Target (NUMOD4 domain-containing protein, from Bacteria): MEVKDWENLVLNTEVGSHCFFTLIDDKDISRGYAQIRRAKHFGYNICFTRLYGNKFYFEKIEEGRTQQYINRRK
Starting binder (a nanobody, or VHH, of 123 residues): QVQLVESGGGLVQAGGSLRLSCAASESIRSFYTIGWFRQAPGPEREFVATINIKNDIEYYRNSVKGRFTISRDNAKNTVYLQMNNMKPEDTAVYYCAASRTPGRLSEKNFAYWGQGTQVTVSS

Predicted complex (target, then binder):
């Protein structure tokens, strides 16, 4: 998953909604943690956790500062 | 020319199930996102469910989550919407829609549309 795919996940998951998905390799997993950390820096409240193997859980609990996140400003 | 053709609409009683199909005239792998919008009486088509073709992440409107399931068959170039435990509020024209680019799940960010299929849920 590229940066734009992680942004799409953060932006398009409705608040109070969750999803499951697979991350195939360690670079995608590391990028995922980094991209979720950046989303949290812009105020998104997200639960992102590894369940088992390559299966991950994503939940959007609270919307962040979406305009700043899209523009990549602090 | 991309064509999206919906089928499977109709009349169903509340609590019933219906399955919609969207056949694409080309490989659905050419899209970034494909799925379903609906239009009830009112000005806008609302997002219902979409699937990202590259990563298989499914997005659902909260009001249909747990009741509706999106799926795909790449070999048939077809996307499905399984609608269970249907409610009168699900009554709408359902549209298949697709985009080749990332974007918000709103009508204006989708370039490809079907003609729509009527779904009516009676009480």
């Amino acid at each position: 998953m590229e940066v734009k795919d992680w942004e799409n996940l953060v932006l398009n998951t409705e608040v109070g909604s969750h999803c499951f998905f697979t991350l195939i390799d360690d670079k995608d997993i590391s990028r995922g943690y980094a991209q979720i950390r950046r989303a949290k820096h812009f105020g998104y409240n997200i639960c992102f956790t590894r369940l088992y193997g390559n299966k991950f859980y994503f939940e959007k609990i609270e919307e962040g500062r979406t305009q700043q996140y899209i523009n990549r400003r602090k | 020319q991309v064509q999206l053709v919906e089928s499977g609409g109709g009349l169903v009683q509340a609590g019933g199930s219906l399955r919609l199909s969207c056949a694409a005239s080309e490989s659905i792998r050419s899209f970034y996102t494909i799925g379903w919008f609906r239009q009830a009486p009112g000005p806008e088509r609302e997002f219902v469910a979409t699937i990202n073709i590259k990563n298989d992440i499914e997005y659902y409107r909260n009001s249909v989550k747990g009741r509706f399931t999106i799926s795909r068959d790449n070999a048939k170039n077809t996307v499905y919407l399984q609608m269970n435990n249907m409610k009168p509020e699900d009554t709408a024209v359902y549209y298949c829609a697709a985009s080749r680019t990332p974007g918000r799940l709103s009508e204006k960010n989708f370039a490809y549309w079907g003609q729509g299929t009527q779904v009516t849920v009676s009480s």

Binding here means a computed forecast: the structures and the outcomes below all come from models, and none has been measured. Residues are numbered sequentially along each chain, not by an antibody numbering scheme.

The site on the target combines a helix, a loop and the start of a strand. The helix offers the target's Asp5, Asn8, Leu9, Leu11 and Asn12, a mix of polar and greasy side chains. The loop brings acidic Glu14, and the strands bring Ser17, His18 and Phe21. Met1 lies close to Leu9 and Phe21, and together they make a greasy patch.

In the starting model, the binder reaches this surface with several segments. Tyr32 in CDR1 hydrogen-bonds to Asp5. In CDR2, Ile57 sits on the greasy patch, while Tyr59 hydrogen-bonds to Asn8 and rests against Leu9 and Asn12. Framework residues Asn62 and Lys65 meet Glu14, Ser17 and His18. CDR3 lies along the helix, with Pro102 against Lys4, Arg104 against Leu11, and Gly103 and Leu105 each hydrogen-bonding to Asn12 through the backbone.

Each variant below carries one substitution on the current lead, which at first is the starting binder.

### Variant 1: Leu105Ile

Leu105 is in CDR3, facing the target's helix. Does it matter if its greasy side chain branches at a different point?

Result: Hardly at all. The variant ranks about level with the starting binder, which remains the current lead. Leu105 packs against the target's Asn12 and hydrogen-bonds to it through the backbone, and Ile105 does both as well. Elsewhere, the binder's Lys54 gains a salt bridge with Asp5, while Arg104 loses its packing on Leu11. The likely reason for the tie is that the two side chains are alike in size and greasiness.

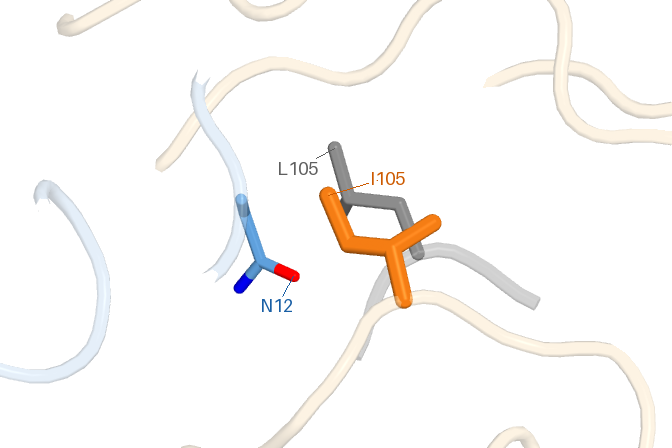
Close-up of Leu105Ile with the target's Asn12; the old side chain is gray, the new one orange and the target's residues blue. In every panel, a dashed line is a polar contact in that particular model; some don't hold up in repeat predictions, and the text doesn't count them.

### Variant 2: Tyr32Arg

Tyr32 is in CDR1, near the acidic Asp5 of the target. Would a positively charged side chain serve better there?

Result: The modelled interaction gets far weaker, and the starting binder stays in the lead. Tyr32 hydrogen-bonds to Asp5, whereas the model cannot settle on a placement for Arg32. Opposite charges alone would have favored arginine beside Asp5. One possible reason they don't is that the target's Lys4, also positive, is close by, but the contacts do not settle the matter.

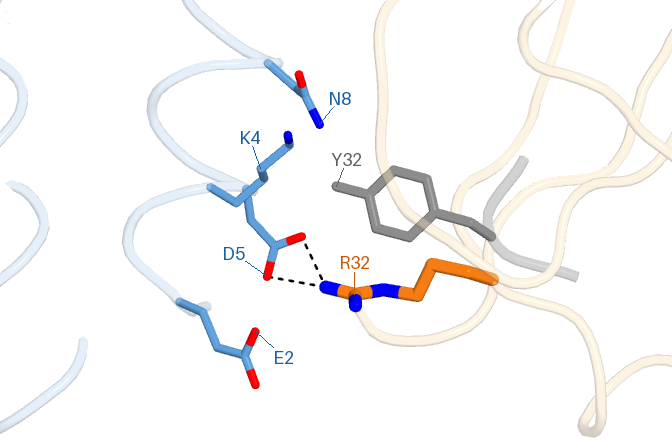
Close-up of Tyr32Arg with the target's Glu2, Lys4, Asp5 and Asn8.

### Variant 3: Leu105Thr

Back at position 105 in CDR3, what happens if the greasy side chain becomes a smaller one with a hydroxyl?

Result: This substitution is predicted to impair binding, plainly though not drastically, so the lead does not change. The binder settles in a different pose. Leu105's packing and backbone hydrogen bond at Asn12 are gone, and Thr105 hydrogen-bonds to the target's Glu14 instead. Isoleucine held its ground here and threonine does not, which suggests that the position favors a larger, greasier side chain over a polar one.

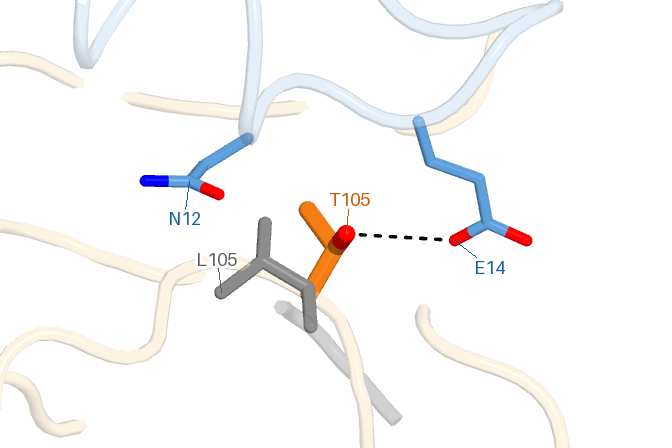
Close-up of Leu105Thr with the target's Asn12 and Glu14, the old binder laid onto the new pose.

### Variant 4: Pro102Asn

Pro102 is near the start of the CDR3 stretch that meets the target, resting against Lys4. Could a polar side chain find more partners?

Result: It finds them, yet the variant ranks lower by a clear margin and the starting binder is kept. Asn102 still packs against the target's Lys4 and adds a backbone hydrogen bond to it, and its side chain hydrogen-bonds to Asp5 and Asn8. On contacts alone this looks like a gain, so they do not explain the drop. A longer list of hydrogen bonds is no guarantee of a better prediction.

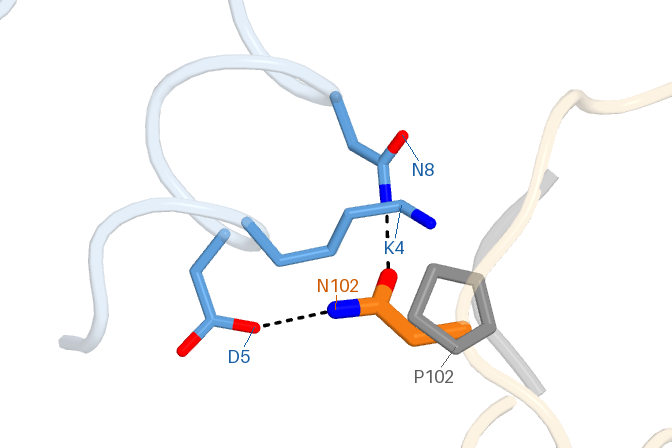
Close-up of Pro102Asn with the target's Lys4, Asp5 and Asn8.

### Variant 5: Ile57Leu

Ile57 is the CDR2 residue on the greasy patch. Leucine has the same number of atoms in a different shape. Is that close enough?

Result: No. Affinity is expected to be greatly reduced, and the starting binder remains the lead. Ile57 packs against the target's Met1, Leu9 and Phe21, while Leu57 has no reliably modelled position. Since greasiness is nearly unchanged, the shape of the side chain is the likelier cause.

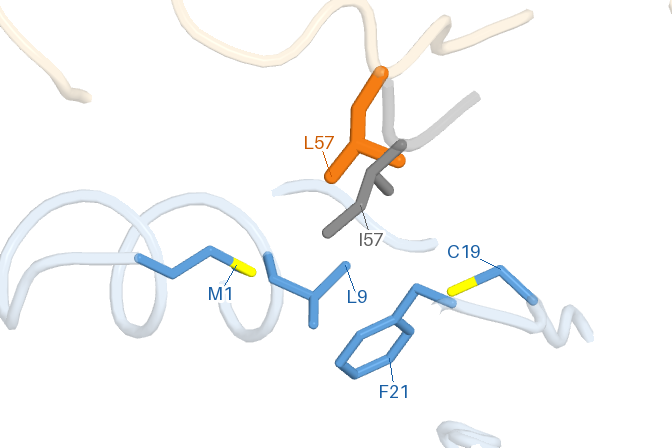
Close-up of Ile57Leu with the target's Met1, Leu9, Cys19 and Phe21.

### Variant 6: Ile57Tyr

At the same CDR2 position, can a large aromatic ring cover the greasy patch instead?

Result: Binding is predicted to be far poorer, and the lead is unchanged. The contacts Ile57 makes with Met1, Leu9 and Phe21 have no dependable replacement, because the model is unsure where Tyr57 goes. Tyrosine is much bulkier than isoleucine and carries a polar hydroxyl, so it probably suits this greasy spot poorly.

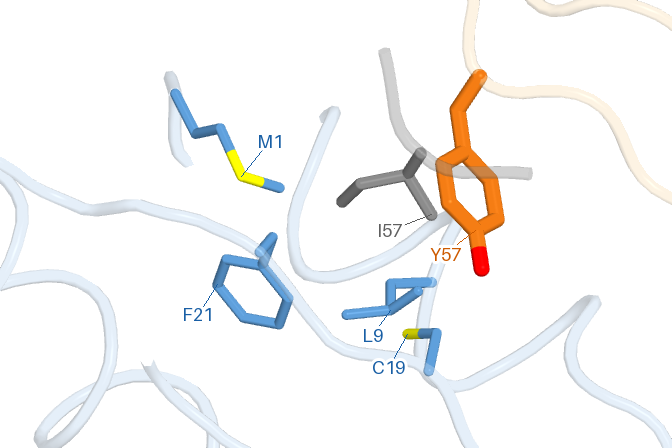
Close-up of Ile57Tyr with the target's Met1, Leu9, Cys19 and Phe21.

### Variant 7: Ile57Ala

Alanine is greasy too, but very small. Does position 57 tolerate a trimmed side chain?

Result: The variant ranks far lower, and the starting binder stays. Ala57 is not placed with any confidence against the patch that Ile57 covers. A single methyl group is probably too small to fill the space over Met1, Leu9 and Phe21.

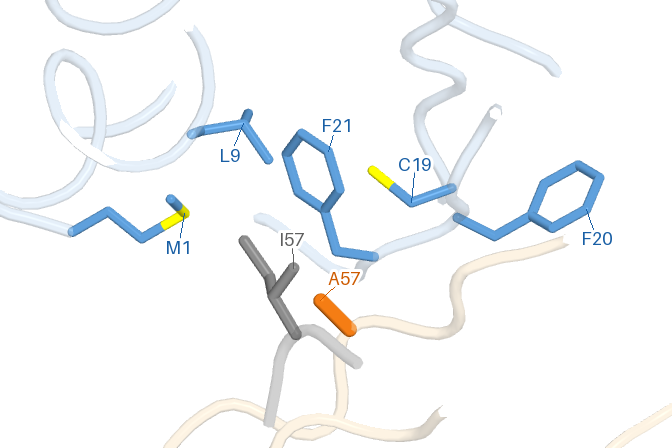
Close-up of Ile57Ala with the target's Met1, Leu9, Cys19, Phe20 and Phe21.

### Variant 8: Ser106Tyr

Ser106 is in CDR3, next to Leu105, and has no steady contact with the target. Does a large aromatic residue change anything there?

Result: It is predicted to improve binding by a large margin. Ser106Tyr is carried forward, and the starting binder with this one substitution is the current lead. Oddly, Tyr106 has no steady contact with the target either, so the contacts do not account for the gain. Tyrosine offers far more surface than serine and may help indirectly, but that is a guess.

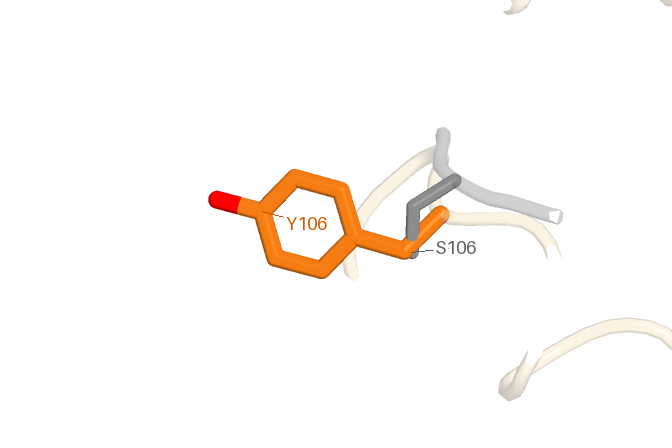
Close-up of Ser106Tyr, where no target residue is close enough to be drawn.

### Variant 9: Ile57Tyr, on the new lead

Tyr57 has been tried on the starting binder. Does it fare differently now that Tyr106 is present?

Result: It does not. The modelled interaction again becomes far weaker, and the lead with Tyr106 is retained. Ile57 still packs against the target's Met1, Leu9 and Phe21 in this lead, and Tyr57 still lacks a trustworthy position. The same outcome on two backgrounds makes size and polarity at position 57 a more believable explanation.

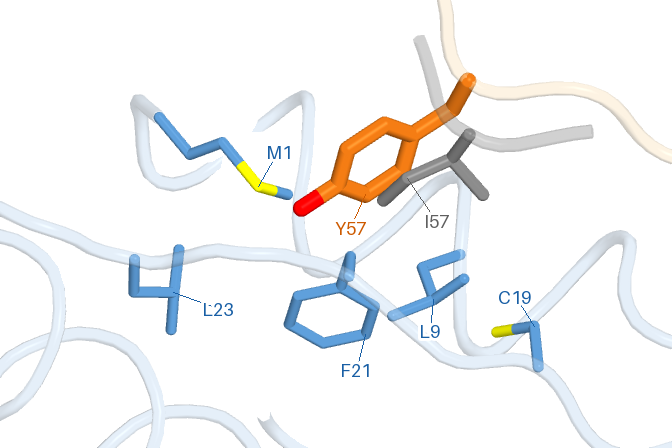
Close-up of Ile57Tyr on the lead with Tyr106, with the target's Met1, Leu9, Cys19, Phe21 and Leu23.

### Variant 10: Tyr59Phe

Tyr59, in CDR2, hydrogen-bonds to Asn8. Phenylalanine keeps the ring but drops the hydroxyl. How much is that hydroxyl worth?

Result: Very little, it seems, as predicted binding is about the same and the lead stays as it was. The hydrogen bond to the target's Asn8 goes, but Phe59 still packs on Leu9 and Asn12 and also reaches Thr13. Around it, the binder's Asn52 and the backbone of Gly103 each gain a hydrogen bond to Asn8, and Phe47 packs on Glu14. These gains may offset the loss, with the aromatic ring preserved.

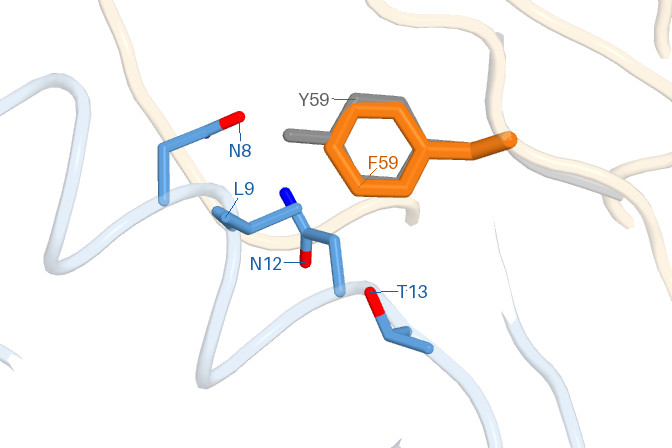
Close-up of Tyr59Phe with the target's Asn8, Leu9, Asn12 and Thr13.

### Variant 11: Arg104Gly

Arg104 is a long, positively charged CDR3 residue packed against Leu11. What if its side chain is removed altogether?

Result: Affinity is expected to fall sharply, and the lead does not change. Arg104's packing on the target's Leu11 is lost, and Gly104 makes only a glancing contact with Asn12. The simplest inference is that glycine has no side chain with which to replace what the arginine covered.

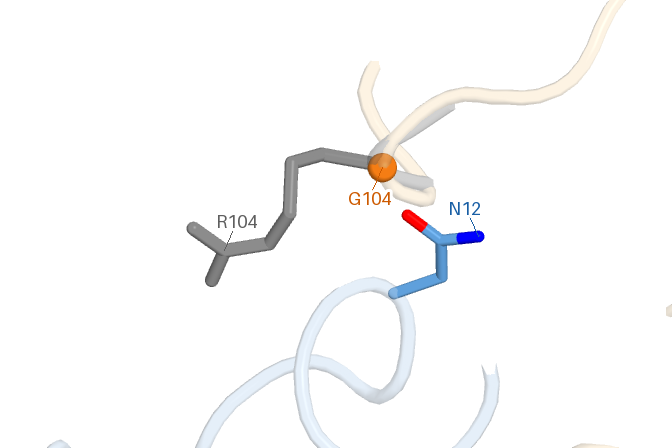
Close-up of Arg104Gly with the target's Asn12, the old binder laid onto the new pose.

### Variant 12: Gly103Pro

Gly103 is next to Arg104 in CDR3 and uses its backbone to hydrogen-bond to Asn12. Can proline take its place?

Result: Not without a cost. The variant ranks plainly lower, so Gly103 is kept. The backbone hydrogen bond to the target's Asn12 disappears, leaving Pro103 with only a slight touch on that residue. Proline's backbone nitrogen carries no hydrogen and its ring adds bulk, and either could be responsible.

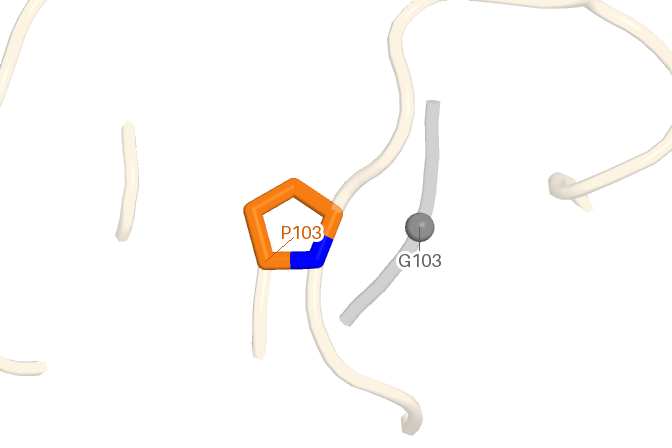
Close-up of Gly103Pro, the old binder laid onto the new pose, where no target residue is close enough to be drawn.

### Variant 13: Gly103Ser

Serine is small and, unlike proline, leaves the backbone free to hydrogen-bond. Is it a gentler replacement for Gly103?

Result: The prediction says otherwise: binding is impaired severely, more than with proline, and the lead stands. Gly103's backbone hydrogen bond to Asn12 is not reliably reproduced, since the placement of Ser103 is uncertain. Perhaps even a small side chain is unwelcome here, though the contacts do not show why serine should fare worse than proline.

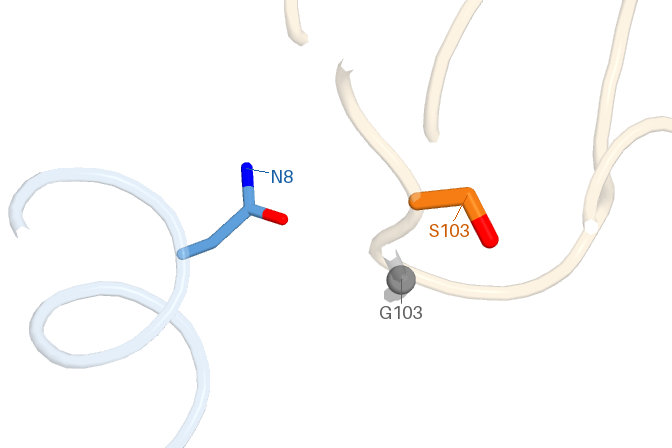
Close-up of Gly103Ser with the target's Asn8, the variant laid onto the earlier design's pose.

### Variant 14: Tyr59Asp

At position 59 in CDR2, what if the aromatic ring gives way to a small, negatively charged side chain?

Result: The modelled interaction weakens greatly, and Tyr59 remains. In the current lead it hydrogen-bonds to the target's Asn8 and packs on Leu9 and Asn12, but Asp59 has no convincing position. Phenylalanine did well enough without the hydroxyl, so the loss of the ring, the added charge or both are the likely problem.

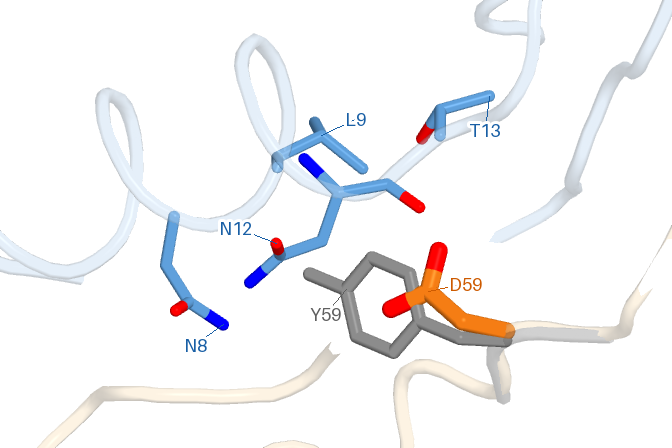
Close-up of Tyr59Asp with the target's Asn8, Leu9, Asn12 and Thr13, the variant laid onto the earlier design's pose.

### Variant 15: Tyr59His

Histidine also has an aromatic ring, but a smaller and more polar one. How does it compare with Tyr59?

Result: The substitution is expected to enhance affinity, by a clear margin. Tyr59His joins Ser106Tyr, and the current lead now carries both. Tyr59's contacts with Asn8, Leu9 and Asn12 give way to packing of His59 on the target's Cys19, and the binder's Tyr60 gains a backbone hydrogen bond to His18. A compact ring may suit this spot near the strands, since it stays aromatic without tyrosine's length.

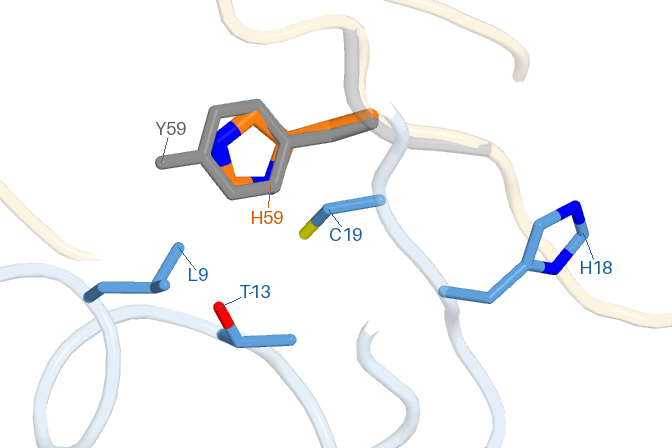
Close-up of Tyr59His with the target's Leu9, Thr13, His18 and Cys19, the old binder laid onto the new pose.

### Variant 16: Arg104Trp

Position 104 has been tested without a side chain. In the new lead, can a large, uncharged aromatic one replace arginine?

Result: It ranks far lower, and the lead with His59 and Tyr106 is kept. In this lead, Arg104 forms salt bridges with the target's Glu14 and Glu63, hydrogen-bonds to the backbone of Leu11 and packs on Asn12, despite having the like-charged Lys60 nearby. Trp104 packs on Asn8 and Leu9 instead. Leu105 gains packing on Glu14, but Phe47 loses Ser17, Ile57 loses Leu9 and Tyr106 loses a hydrogen bond to Glu14. The missing positive charge is the likeliest reason.

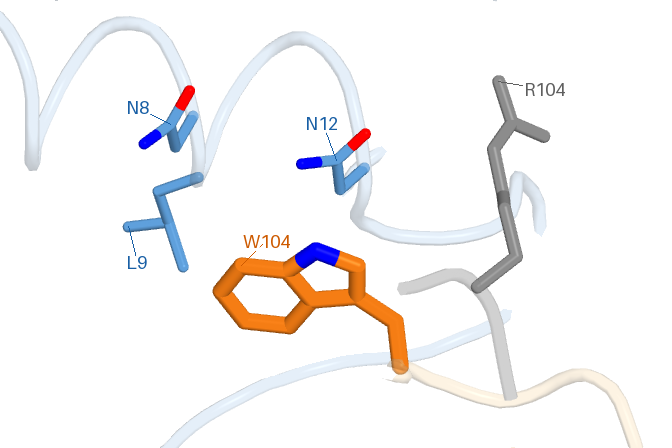
Close-up of Arg104Trp with the target's Asn8, Leu9 and Asn12, the old binder laid onto the new pose.

### Variant 17: Leu105Gly

Leu105 makes only light contact with Asn12 and Glu14 in this lead. Can its side chain now be dispensed with?

Result: Apparently not, because binding is predicted to be much worse and the lead holds. Gly105 has no steady contact with the target. The binder's Lys65 gains a salt bridge with Glu59, but Phe47 loses Ser17, Ile57 loses Leu9 and Arg104 loses its hydrogen bond to the backbone of Leu11. Leucine's bulk probably matters more than its few direct contacts suggest.

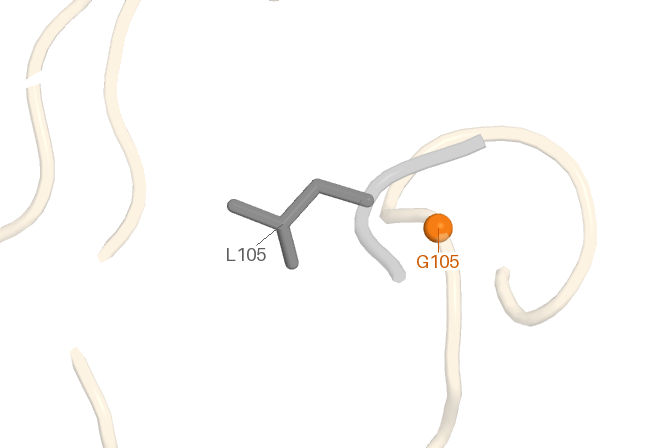
Close-up of Leu105Gly, where no target residue is close enough to be drawn.

### Variant 18: Gly103Glu

Gly103 now only brushes Asn12. Is there room for a long, negatively charged side chain?

Result: The variant is expected to have greatly reduced affinity, so the lead is unchanged. Glu103 touches the target's Asn12 as lightly as Gly103 did, and Pro102 even gains a backbone hydrogen bond to Asn12. The listed contacts therefore don't explain the drop. As with proline and serine, adding a side chain where glycine has none may itself be the trouble.

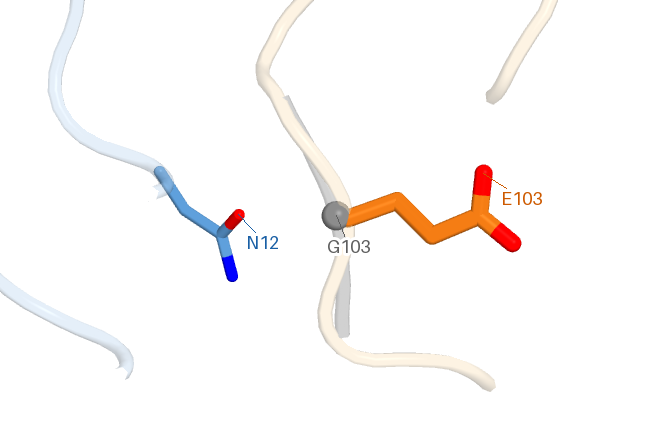
Close-up of Gly103Glu with the target's Asn12.

### Variant 19: Arg104Phe

Phenylalanine is smaller than tryptophan, but equally uncharged. Does it do better in place of Arg104?

Result: It still ranks lower than the lead, plainly though not by the widest margin, and Arg104 is retained. Phe104 packs on the target's Asn12 and Glu14, so some contact survives. The salt bridges with Glu14 and Glu63 and the hydrogen bond to the backbone of Leu11 do not. An uncharged ring cannot answer two acidic residues, which probably explains the loss.

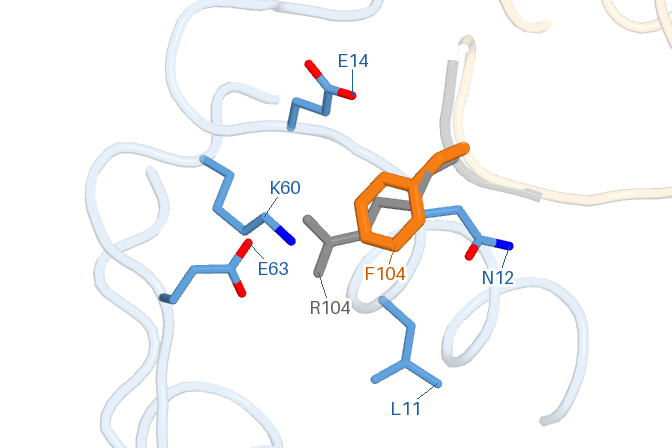
Close-up of Arg104Phe with the target's Leu11, Asn12, Glu14, Lys60 and Glu63.

### The best design

The overall best is the starting binder with Tyr59His + Ser106Tyr, and its predicted binding is far better than the start.

Final binder: QVQLVESGGGLVQAGGSLRLSCAASESIRSFYTIGWFRQAPGPEREFVATINIKNDIEHYRNSVKGRFTISRDNAKNTVYLQMNNMKPEDTAVYYCAASRTPGRLYEKNFAYWGQGTQVTVSS

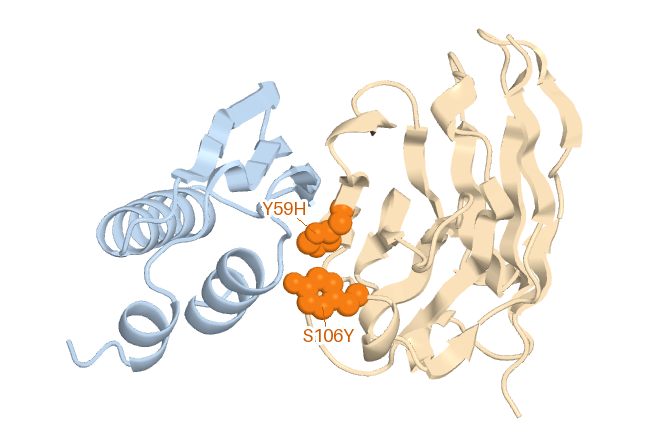
The whole final complex, with the target in pale blue, the binder in pale orange and the side chains that differ from the start, His59 and Tyr106, as orange spheres.

### What this target wants from a binder

The predictions favor a greasy, well-shaped CDR2 residue over the target's Met1, Leu9, Cys19 and Phe21. Isoleucine at 57 fills that role, and leucine, alanine and tyrosine all fall far short. At 59, they favor an aromatic ring, with histidine ahead of tyrosine and phenylalanine, and they disfavor aspartate.

In CDR3, position 104 calls for a positive charge to meet Glu14 and Glu63; glycine, tryptophan and phenylalanine all lose ground. Position 105 wants a greasy side chain of leucine's size, and position 103 is best left as glycine. Tyrosine at 106 is strongly favored over serine. In the final model it packs on and hydrogen-bonds to Glu14, but those contacts were absent when it first helped, so its role is uncertain.

Tyr32 and Pro102 are better kept than changed to arginine and asparagine, though each was tested only once, on the starting binder. Around them, the final model shows support that was never tested by substitution: Lys54 pairs with Asp5, Glu58 and Tyr60 form backbone hydrogen bonds with Phe20 and His18, and Asn62 and Lys65 hold the neighboring strands.

The predictions advise against trimming the greasy contacts, removing the positive charge at 104 or adding a side chain at 103. They also caution against judging a substitution by its number of hydrogen bonds, as Pro102Asn shows.